# Swapping side chains on a minibinder for a fungal cupin

A tryptophan sits on a β-strand of the target, a cupin type-2 domain-containing protein from Pezizomycotina fungi. It shares the site with phenylalanines, leucines and a few charged residues.

Target sequence: MPMSIIRNSRGTGKTTSKAPSDRFTGDVWVDSAFSDGKLTMANVTFTPCARTNWHTHEHGQFLQIIAGSGWICDKGEEPQLVKVGDLVWCPPGTTHWHGASAGSYMTHLAIGFGKAEWHEAVPDEDYSKAE

The starting design was a 64-residue helical minibinder: MTKEERRALLLRGFALQAIIIAAKAKNKKEFDREFDKFLEAMDAFMEGTEEGEEKALKYLRESQ

Computed backbone of the complex, before any changes:
């Protein structure tokens, strides 16, 4: 069977996009590789301190940290440090945020299953608790 | 291998299978059909039972 390549936005002639400020804090850049209403795949790069709002994925979200370091946090729980090579599973319906540490950028692959629901931003005060 | 380690390996298999479905589906209808099978296996995995994990493993082996 022939090989298959899923090209991200750079490989398809599209540019890297900036993540929207109503769903992210700080500068966040997205290289989309696949997008359907039920499944999304992207490499997401966070500048230091940048992060998602609180959000959920209907059928879960898989993350693989491919560069740098950062934080992932379930609502009501302590933030957890994640570094290159780490794999993260965010179960269906759980509310969480993730982003870069203050001392590093972070890039991760994100595979989102089902629809995402976006909630409020993570204020600097709450983010600083991870640091 | 611990249960936690086995579950982590299965999750990696599901991530790979999502990539395979995205790369191989020729159209929306084919994608939806394959994704529905994927979700059924994922739901079985999420139950946390030995039976559910065996069903998930069978799906991944047969799909990959």
């Amino acid at each position: 069977m022939p090989m298959s390549i899923i090209r991200n936005s750079r490989g398809t002639g599209k540019t890297t996009s900036k993540a929207p400020s109503d769903r992210f804090t700080g500068d966040v850049w997205v290289d989309s590789a696949f997008s359907d209403g039920k499944l999304t795949m992207a490499n997401v790069t966070f500048t230091p301190c940048a992060r998602t709002n609180w959000h959920t994925h209907e059928h879960g979200q898989f993350l693989q940290i491919i560069a740098g370091s950062g934080w992932i946090c379930d609502k009501g729980e302590e933030p957890q440090l994640v570094k290159v090579g780490d794999l993260v599973w965010c179960p269906p319906g759980t509310t969480h945020w993730h982003g870069a540490s203050a001392g590093s950028y972070m890039t991760h692959l994100a595979i989102g299953f089902g629809k995402a629901e976006w909630h409020e931003a993570v204020p600097d005060e709450d983010y600083s608790k991870a640091e | 291998m611990t249960k936690e380690e086995r579950r982590a390996l299965l999750l990696r298999g599901f991530a790979l299978q999502a990539i395979i479905i995205a790369a191989k589906a020729k159209n929306k209808k084919e994608f939806d059909r394959e994704f529905d099978k994927f979700l059924e296996a994922m739901d079985a995995f999420m139950e946390g039972t030995e039976e559910g994990e065996e069903k998930a493993l069978k799906y991944l082996r047969e799909s990959q």

Each trial made one or more swaps in the parent sequence, meaning the best design up to that point. Every structure and binding effect described here was computed rather than measured.

## Trial 1: K24F, F35L and L57M

These swaps changed K24 in the binder's first helix, F35 in its second and L57 in its third. The starting design could not be placed reliably on the target, so their original contacts were unknown. Introduced together, they were a large improvement for predicted binding, and the variant became the parent sequence.

L35 now rested against target K38, F24 grazed target R10, and M57 had no lasting partner. The smaller side chain at 35 may have let helix 2 settle, but no swap was tested alone.

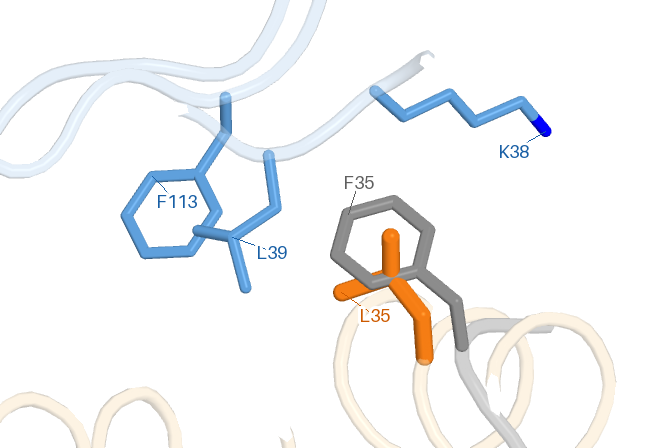
F35L near target K38, L39 and F113, with the old side chain in gray, the new one in orange and target residues in blue. These views use one predicted model apiece and draw its polar contacts as dashes; the text goes by what most predictions agree on, which may be fewer bonds.

## Trial 2: A25Q and M42Y

A25, in a binder loop, hydrogen-bonded through its backbone to target R10, while M42 in helix 2 lay against target F62 and W89. The sequence containing A25Q and M42Y was predicted to bind far more loosely and was dropped.

No reliable complex emerged. A rigid tyrosine may not fit where methionine could bend around aromatic rings, although the loop swap could also have been responsible.

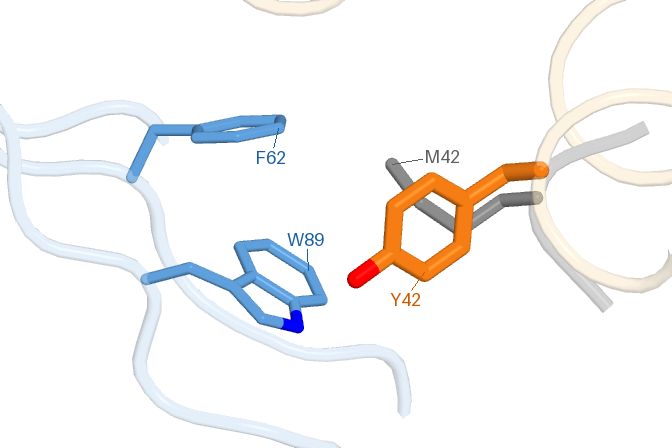
M42Y beside target F62 and W89.

## Trial 3: K28Y

K28, early in helix 2, leaned on target D36 and formed a salt bridge with it. Modelled with the target, the K28Y variant was seemingly a much weaker binder, so lysine stayed.

Its position on the target became uncertain. Tyrosine has no positive charge to offer an aspartate, and losing that pairing is a plausible cause, as is the bulk of the ring.

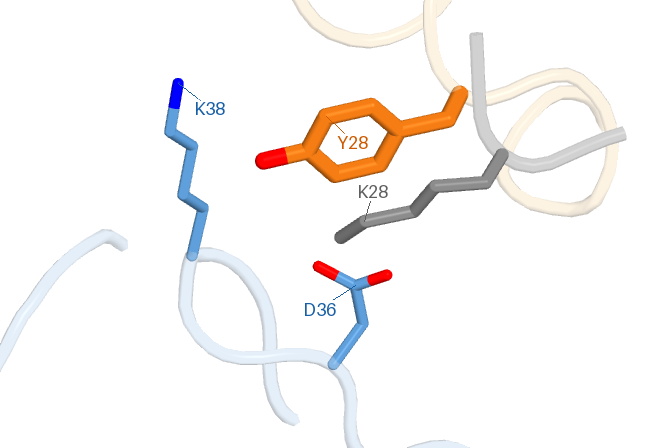
K28Y with target D36 and K38.

## Trial 4: A22Y

A22 in helix 1 tucked its methyl group against target F34 and M41. The call for A22Y was that predicted binding fell sharply, and the parent sequence stood.

The variant found no dependable binding position. An alanine in direct contact often marks a spot where a helix runs close to its partner, and there was probably no room for tyrosine.

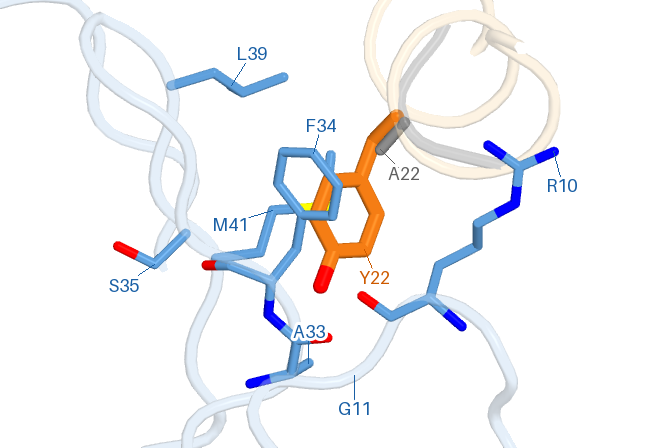
A22Y laid onto the earlier design's pose, among target residues including F34, L39 and M41.

## Trial 5: F24I and F38D

F24 in helix 1 only brushed target R10, whereas F38 in helix 2 pressed against target F113. In this binder, F24I and F38D were a major setback for computed binding, and neither was kept.

The complex could not be modelled with confidence. Putting a charged aspartate against a nonpolar ring seems the likelier problem, though F24I may have contributed.

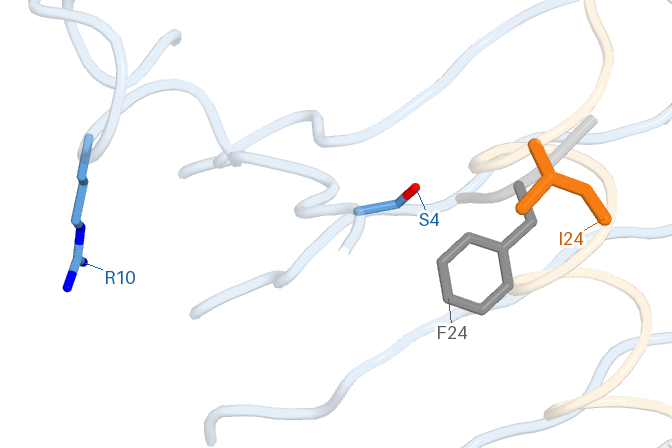
F24I near target S4 and R10.

## Trial 6: F14H, A22V and L39G

In helix 1, F14 touched target F62, and A22 met target F34 and M41. In helix 2, L39 lay against target H59 and F113. The sequence containing F14H, A22V and L39G was expected to bind much more loosely and was set aside.

There was no trustworthy complex to inspect, and each swap was suspect. Histidine adds polarity, valine adds branching in a close fit, and glycine removes a side chain while tending to destabilize a helix.

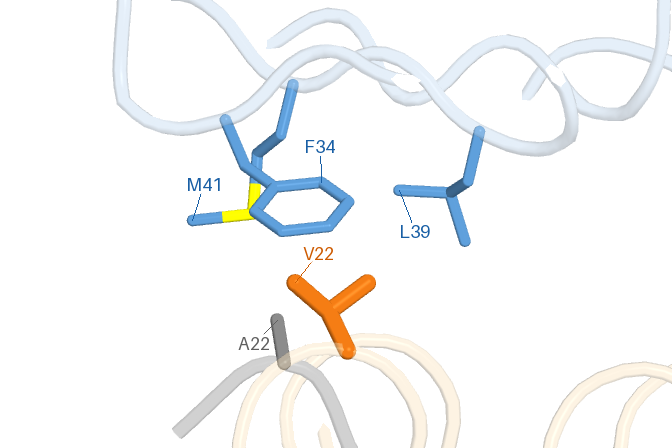
A22V facing target F34, L39 and M41.

## Trial 7: E4K

E4, near the start of helix 1, had no consistent contact with the target, and this swap reversed its charge. In the modelled complex, the E4K variant appeared to be a stronger binder, and it became the parent sequence.

K4 had no steady partner either, so contacts did not explain the gain. An effect on overall charge or on the helix itself is possible.

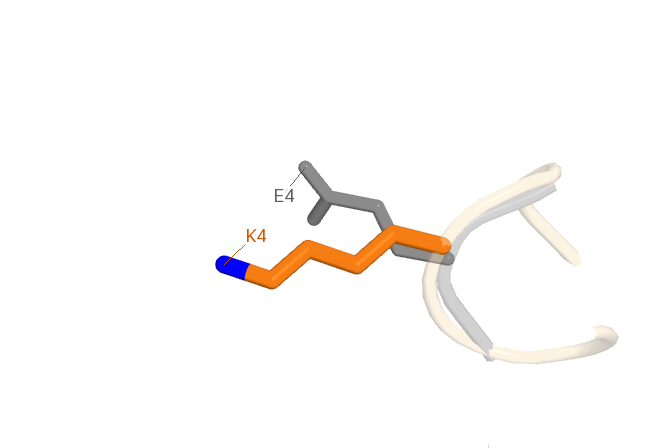
E4K, with no target residue close enough to be drawn.

## Trial 8: A15L and A23R

Both alanines sat in helix 1, where A15 touched target F62 and L87 and A23 made a backbone hydrogen bond to target R10. For A15L with A23R, predicted binding was up by a wide margin, and both swaps were carried forward.

L15 and R23 kept the same partners. Elsewhere, binder A18 gained contact with target I111, binder L35 reached target L39, and binder D32 formed a salt bridge with target K38. Binder I19 and M46 lost touch with target I111 and P91, respectively. Leucine may have filled a hydrophobic space and reseated the helices, but its effect could not be separated from the arginine's.

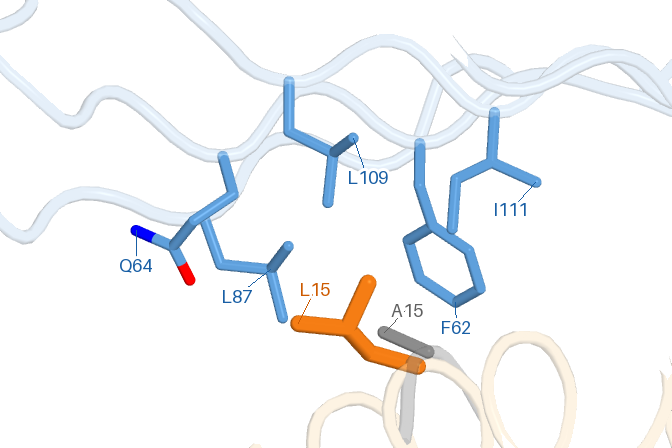
A15L among target F62, Q64, L87, L109 and I111.

## Trial 9: F14L and M42L

Binder F14 and M42 converged on target F62 from different helices, and M42 also touched target W89. Introducing leucine at both positions was a large setback for predicted binding, leaving the parent sequence unchanged.

The variant had no convincing placement. Since both swaps preserved hydrophobicity, shape and reach probably mattered around these rings.

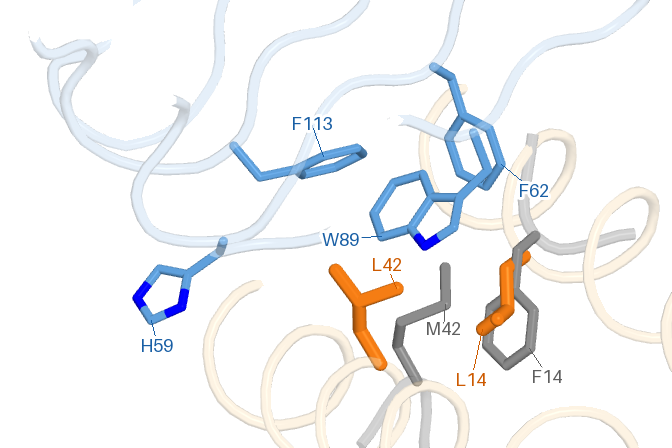
M42L and F14L with target H59, F62, W89 and F113.

## Trial 10: L15H, D32E and L39S

Binder L15 sat against target F62 and L87, and binder L39 against target H59 and F113. D32 in helix 2 paired with target K38 while lying near the like-charged target D36. The sequence containing all three swaps bound far more loosely in the prediction and was discarded.

No clear binding arrangement remained. Polar side chains at two greasy contacts offer a likely explanation, with the effect of the longer acid at 32 unresolved.

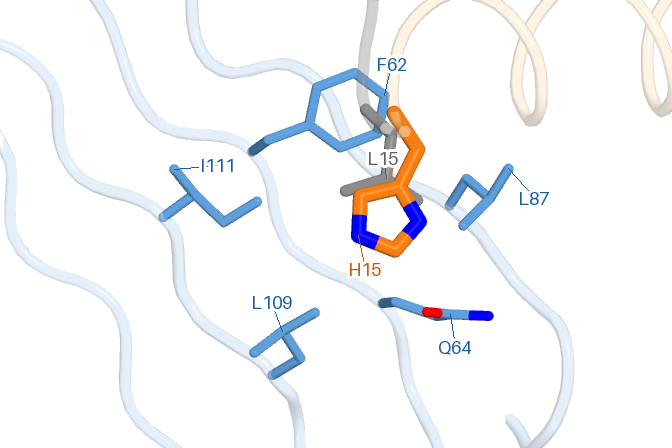
L15H surrounded by target F62, Q64, L87, L109 and I111.

## Trial 11: F24M and D32Q

These swaps replaced F24, which skimmed target R10, and neutralized D32, the salt-bridge partner of target K38. Modelled in complex, the variant looked like a far weaker binder and was not adopted.

M24 made no persistent contact, Q32 scarcely reached target K38, and binder R12 came away from target L87. The attraction to K38 may have been worth more than relief from repulsion by target D36, though F24M clouds that reading.

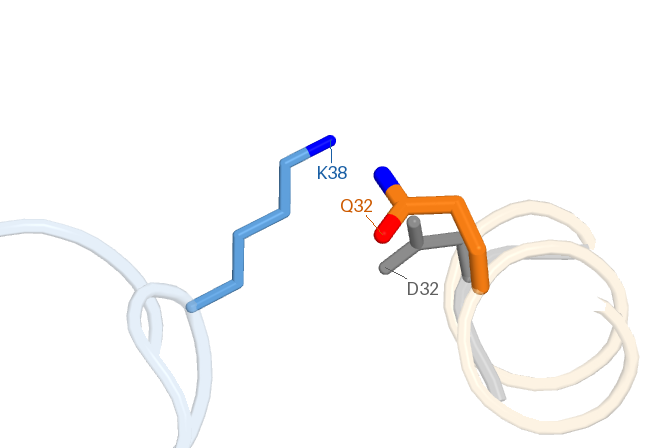
D32Q next to target K38.

## Trial 12: R12A and R23H

In helix 1, R12 lay along target L87, and R23 made a backbone hydrogen bond to target R10. The computed verdict on R12A with R23H was that binding was down steeply, so both arginines stayed.

The binder could no longer be positioned with confidence. Arginine's long stem can cover a leucine in a way alanine cannot, which may account for some of the loss. Both swaps also removed positive charge.

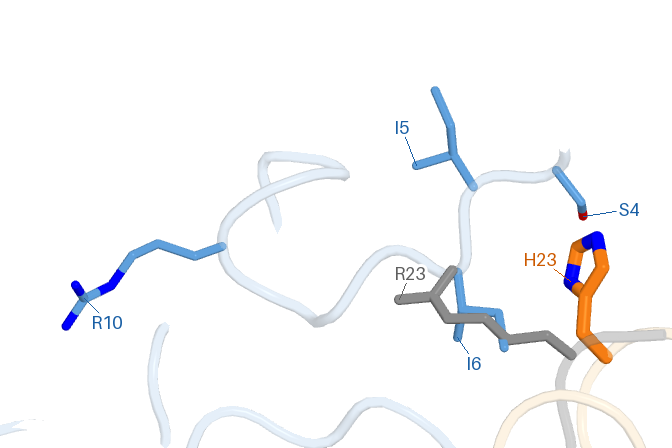
R23H near target S4, I5, I6 and R10.

## Trial 13: R23W and M46Y

Aromatic rings replaced R23, with its backbone bond to target R10, and M46 in helix 2, which touched target W89 and P92. Together they were a severe setback for modelled binding, and the parent sequence was retained.

W23 kept the backbone bond and also leaned on R10, while Y46 met target P91 instead of W89 and P92. The contacts gained by binder A18, D32 and L35 in trial 8 all disappeared. The bulky rings may have shifted the helices, making local contacts at the expense of others.

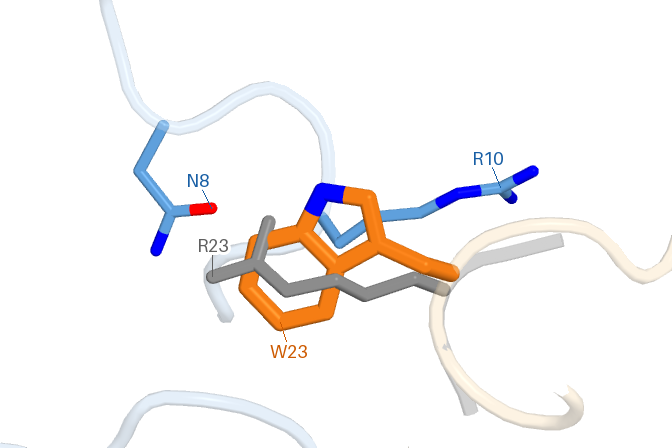
R23W beside target N8 and R10.

## Trial 14: M42L

This trial isolated one swap from trial 9, replacing the methionine that spanned target F62 and W89. The sequence containing M42L was predicted to bind much less tightly, and methionine remained.

L42 touched W89 but no longer F62. New contact between binder L15 and target I111, and a hydrogen bond from binder R23 to the backbone of target R7, did not compensate. Methionine's long, flexible chain seems suited to reaching both rings, which would also fit the result with tyrosine in trial 2.

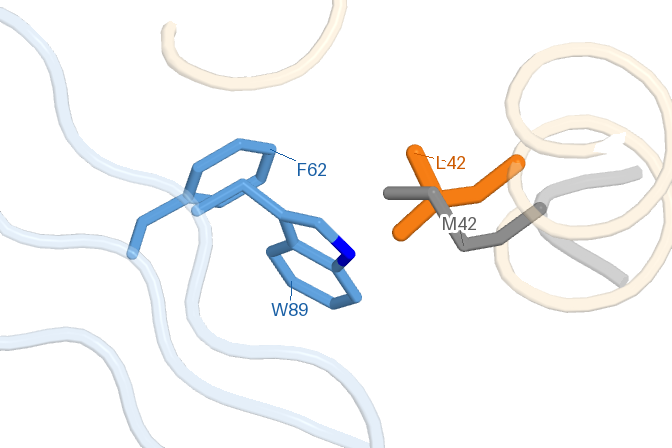
M42L with target F62 and W89.

## Trial 15: S63A

S63, near the end of helix 3, had no regular partner on the target. The modelled S63A variant was seemingly little different as a binder, and the parent sequence kept its serine.

A63 made no stable contact either, so this small change probably left the interface undisturbed.

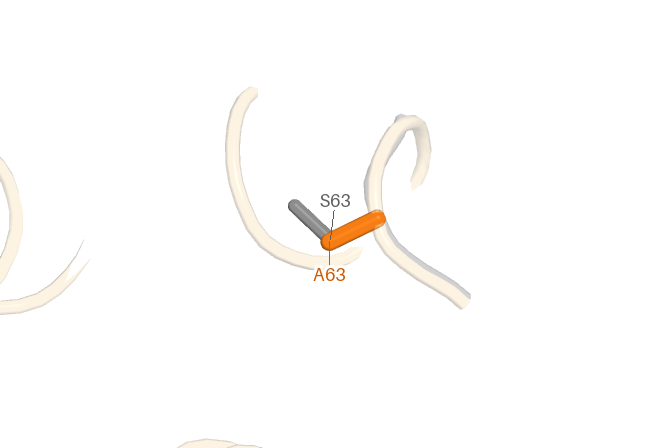
S63A, with no target residue near enough to show.

## Trial 16: F14L, K28Q and E47K

Binder F14 rested on target F62, K28 paired with target D36, and E47 in helix 2 had no sustained contact. For these three swaps, predicted binding was down heavily, and none was kept.

L14 only grazed F62, and Q28 offered D36 a hydrogen bond in place of the salt bridge. Binder I19 replaced A18 against target I111, and binder A22 reached target L39. Poorer packing and a lost charge pair could both have hurt, but neither was isolated.

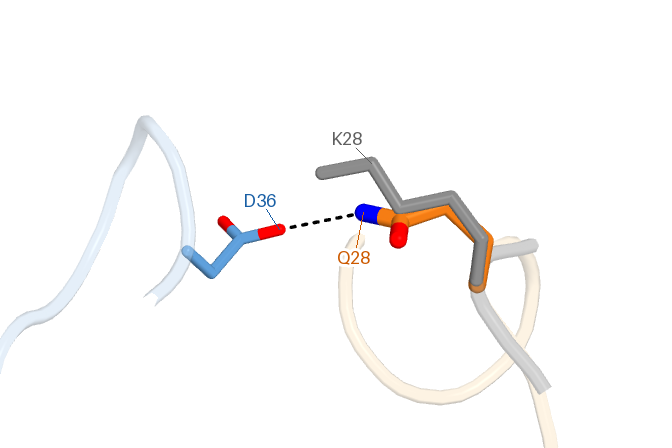
K28Q beside target D36.

## Trial 17: F38L

F38 in helix 2 set its ring against target F113. Introduced alone, F38L was a large setback for expected binding, so phenylalanine stayed.

L38 hardly reached F113. Binder A18, L35 and M42 also lost contact with target I111, L39 and F62, respectively. The full ring probably supported the packing around it, consistent with the loss when aspartate took this position in trial 5.

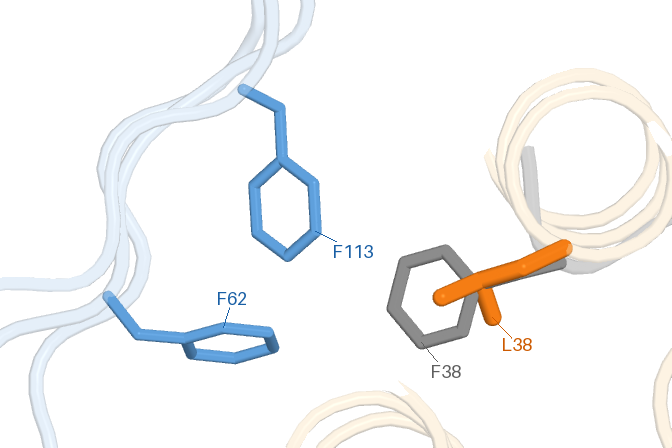
F38L with target F62 and F113.

## Trial 18: K28Q, F38L and E53D

In the parent sequence, K28 bridged to target D36, F38 met target F113, and E53 in helix 3 had no lasting contact. The sequence containing the three swaps was computed to bind far more loosely and was dropped.

Q28 had no steady partner this time, nor did D53, and L38 again only brushed F113. F38L had caused a large predicted loss by itself, so this trial said little about the other swaps.

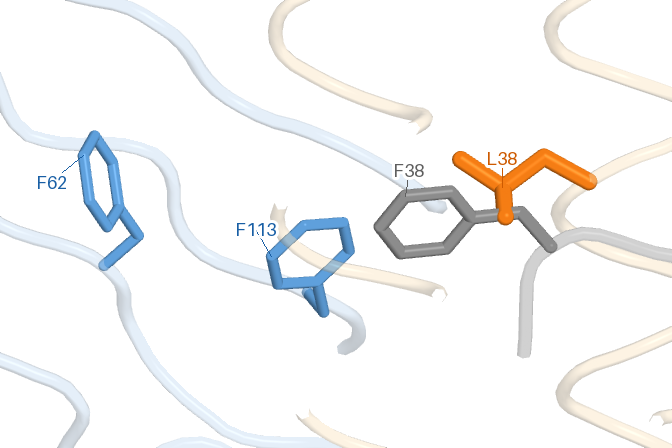
F38L in the triple variant, near target F62 and F113.

## The resulting design

The best design came from trial 8 and carried E4K, A15L, A23R, K24F, F35L and L57M. It was predicted to bind far better than the starting design, with a confidently modelled interface.

Final sequence: MTKKERRALLLRGFLLQAIIIARFAKNKKEFDRELDKFLEAMDAFMEGTEEGEEKAMKYLRESQ

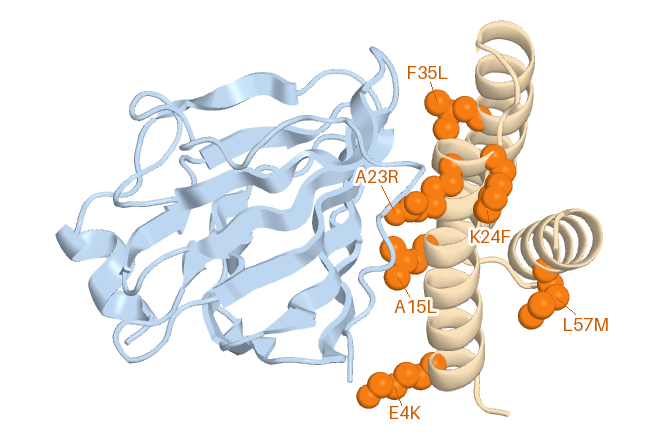
The whole final complex, with the target in pale blue, the binder in pale orange and side chains that differ from the start as orange spheres.

## What this target wants from a binder

The predictions favored a closely fitted hydrophobic face on helices 1 and 2. Binder L11, R12, F14, L15, M42 and M46 covered the patch formed by target F62, L87 and W89. Binder A18, L35, F38 and L39 gathered around target F113, while A22 and F31 met target F34. Single swaps gave the clearest preferences: a small side chain at 22, an aromatic ring at 38 and a flexible methionine at 42. Support for phenylalanine at 14 and leucine at 15, 35 and 39 came only from combined swaps.

Around that face, the models favored complementary charges, with binder K28 opposite target D36 and, less certainly, binder D32 opposite target K38. Position 23 held target R10 through a backbone hydrogen bond, leaving the role of its arginine side chain unsettled. Lysine at 4 was favored without any steady contact.

The predictions argued against crowding position 22, removing the salt bridges or putting polar residues on the hydrophobic face. They also warned against treating nonpolar side chains as interchangeable, since leucine at either 38 or 42 was enough to weaken predicted binding greatly.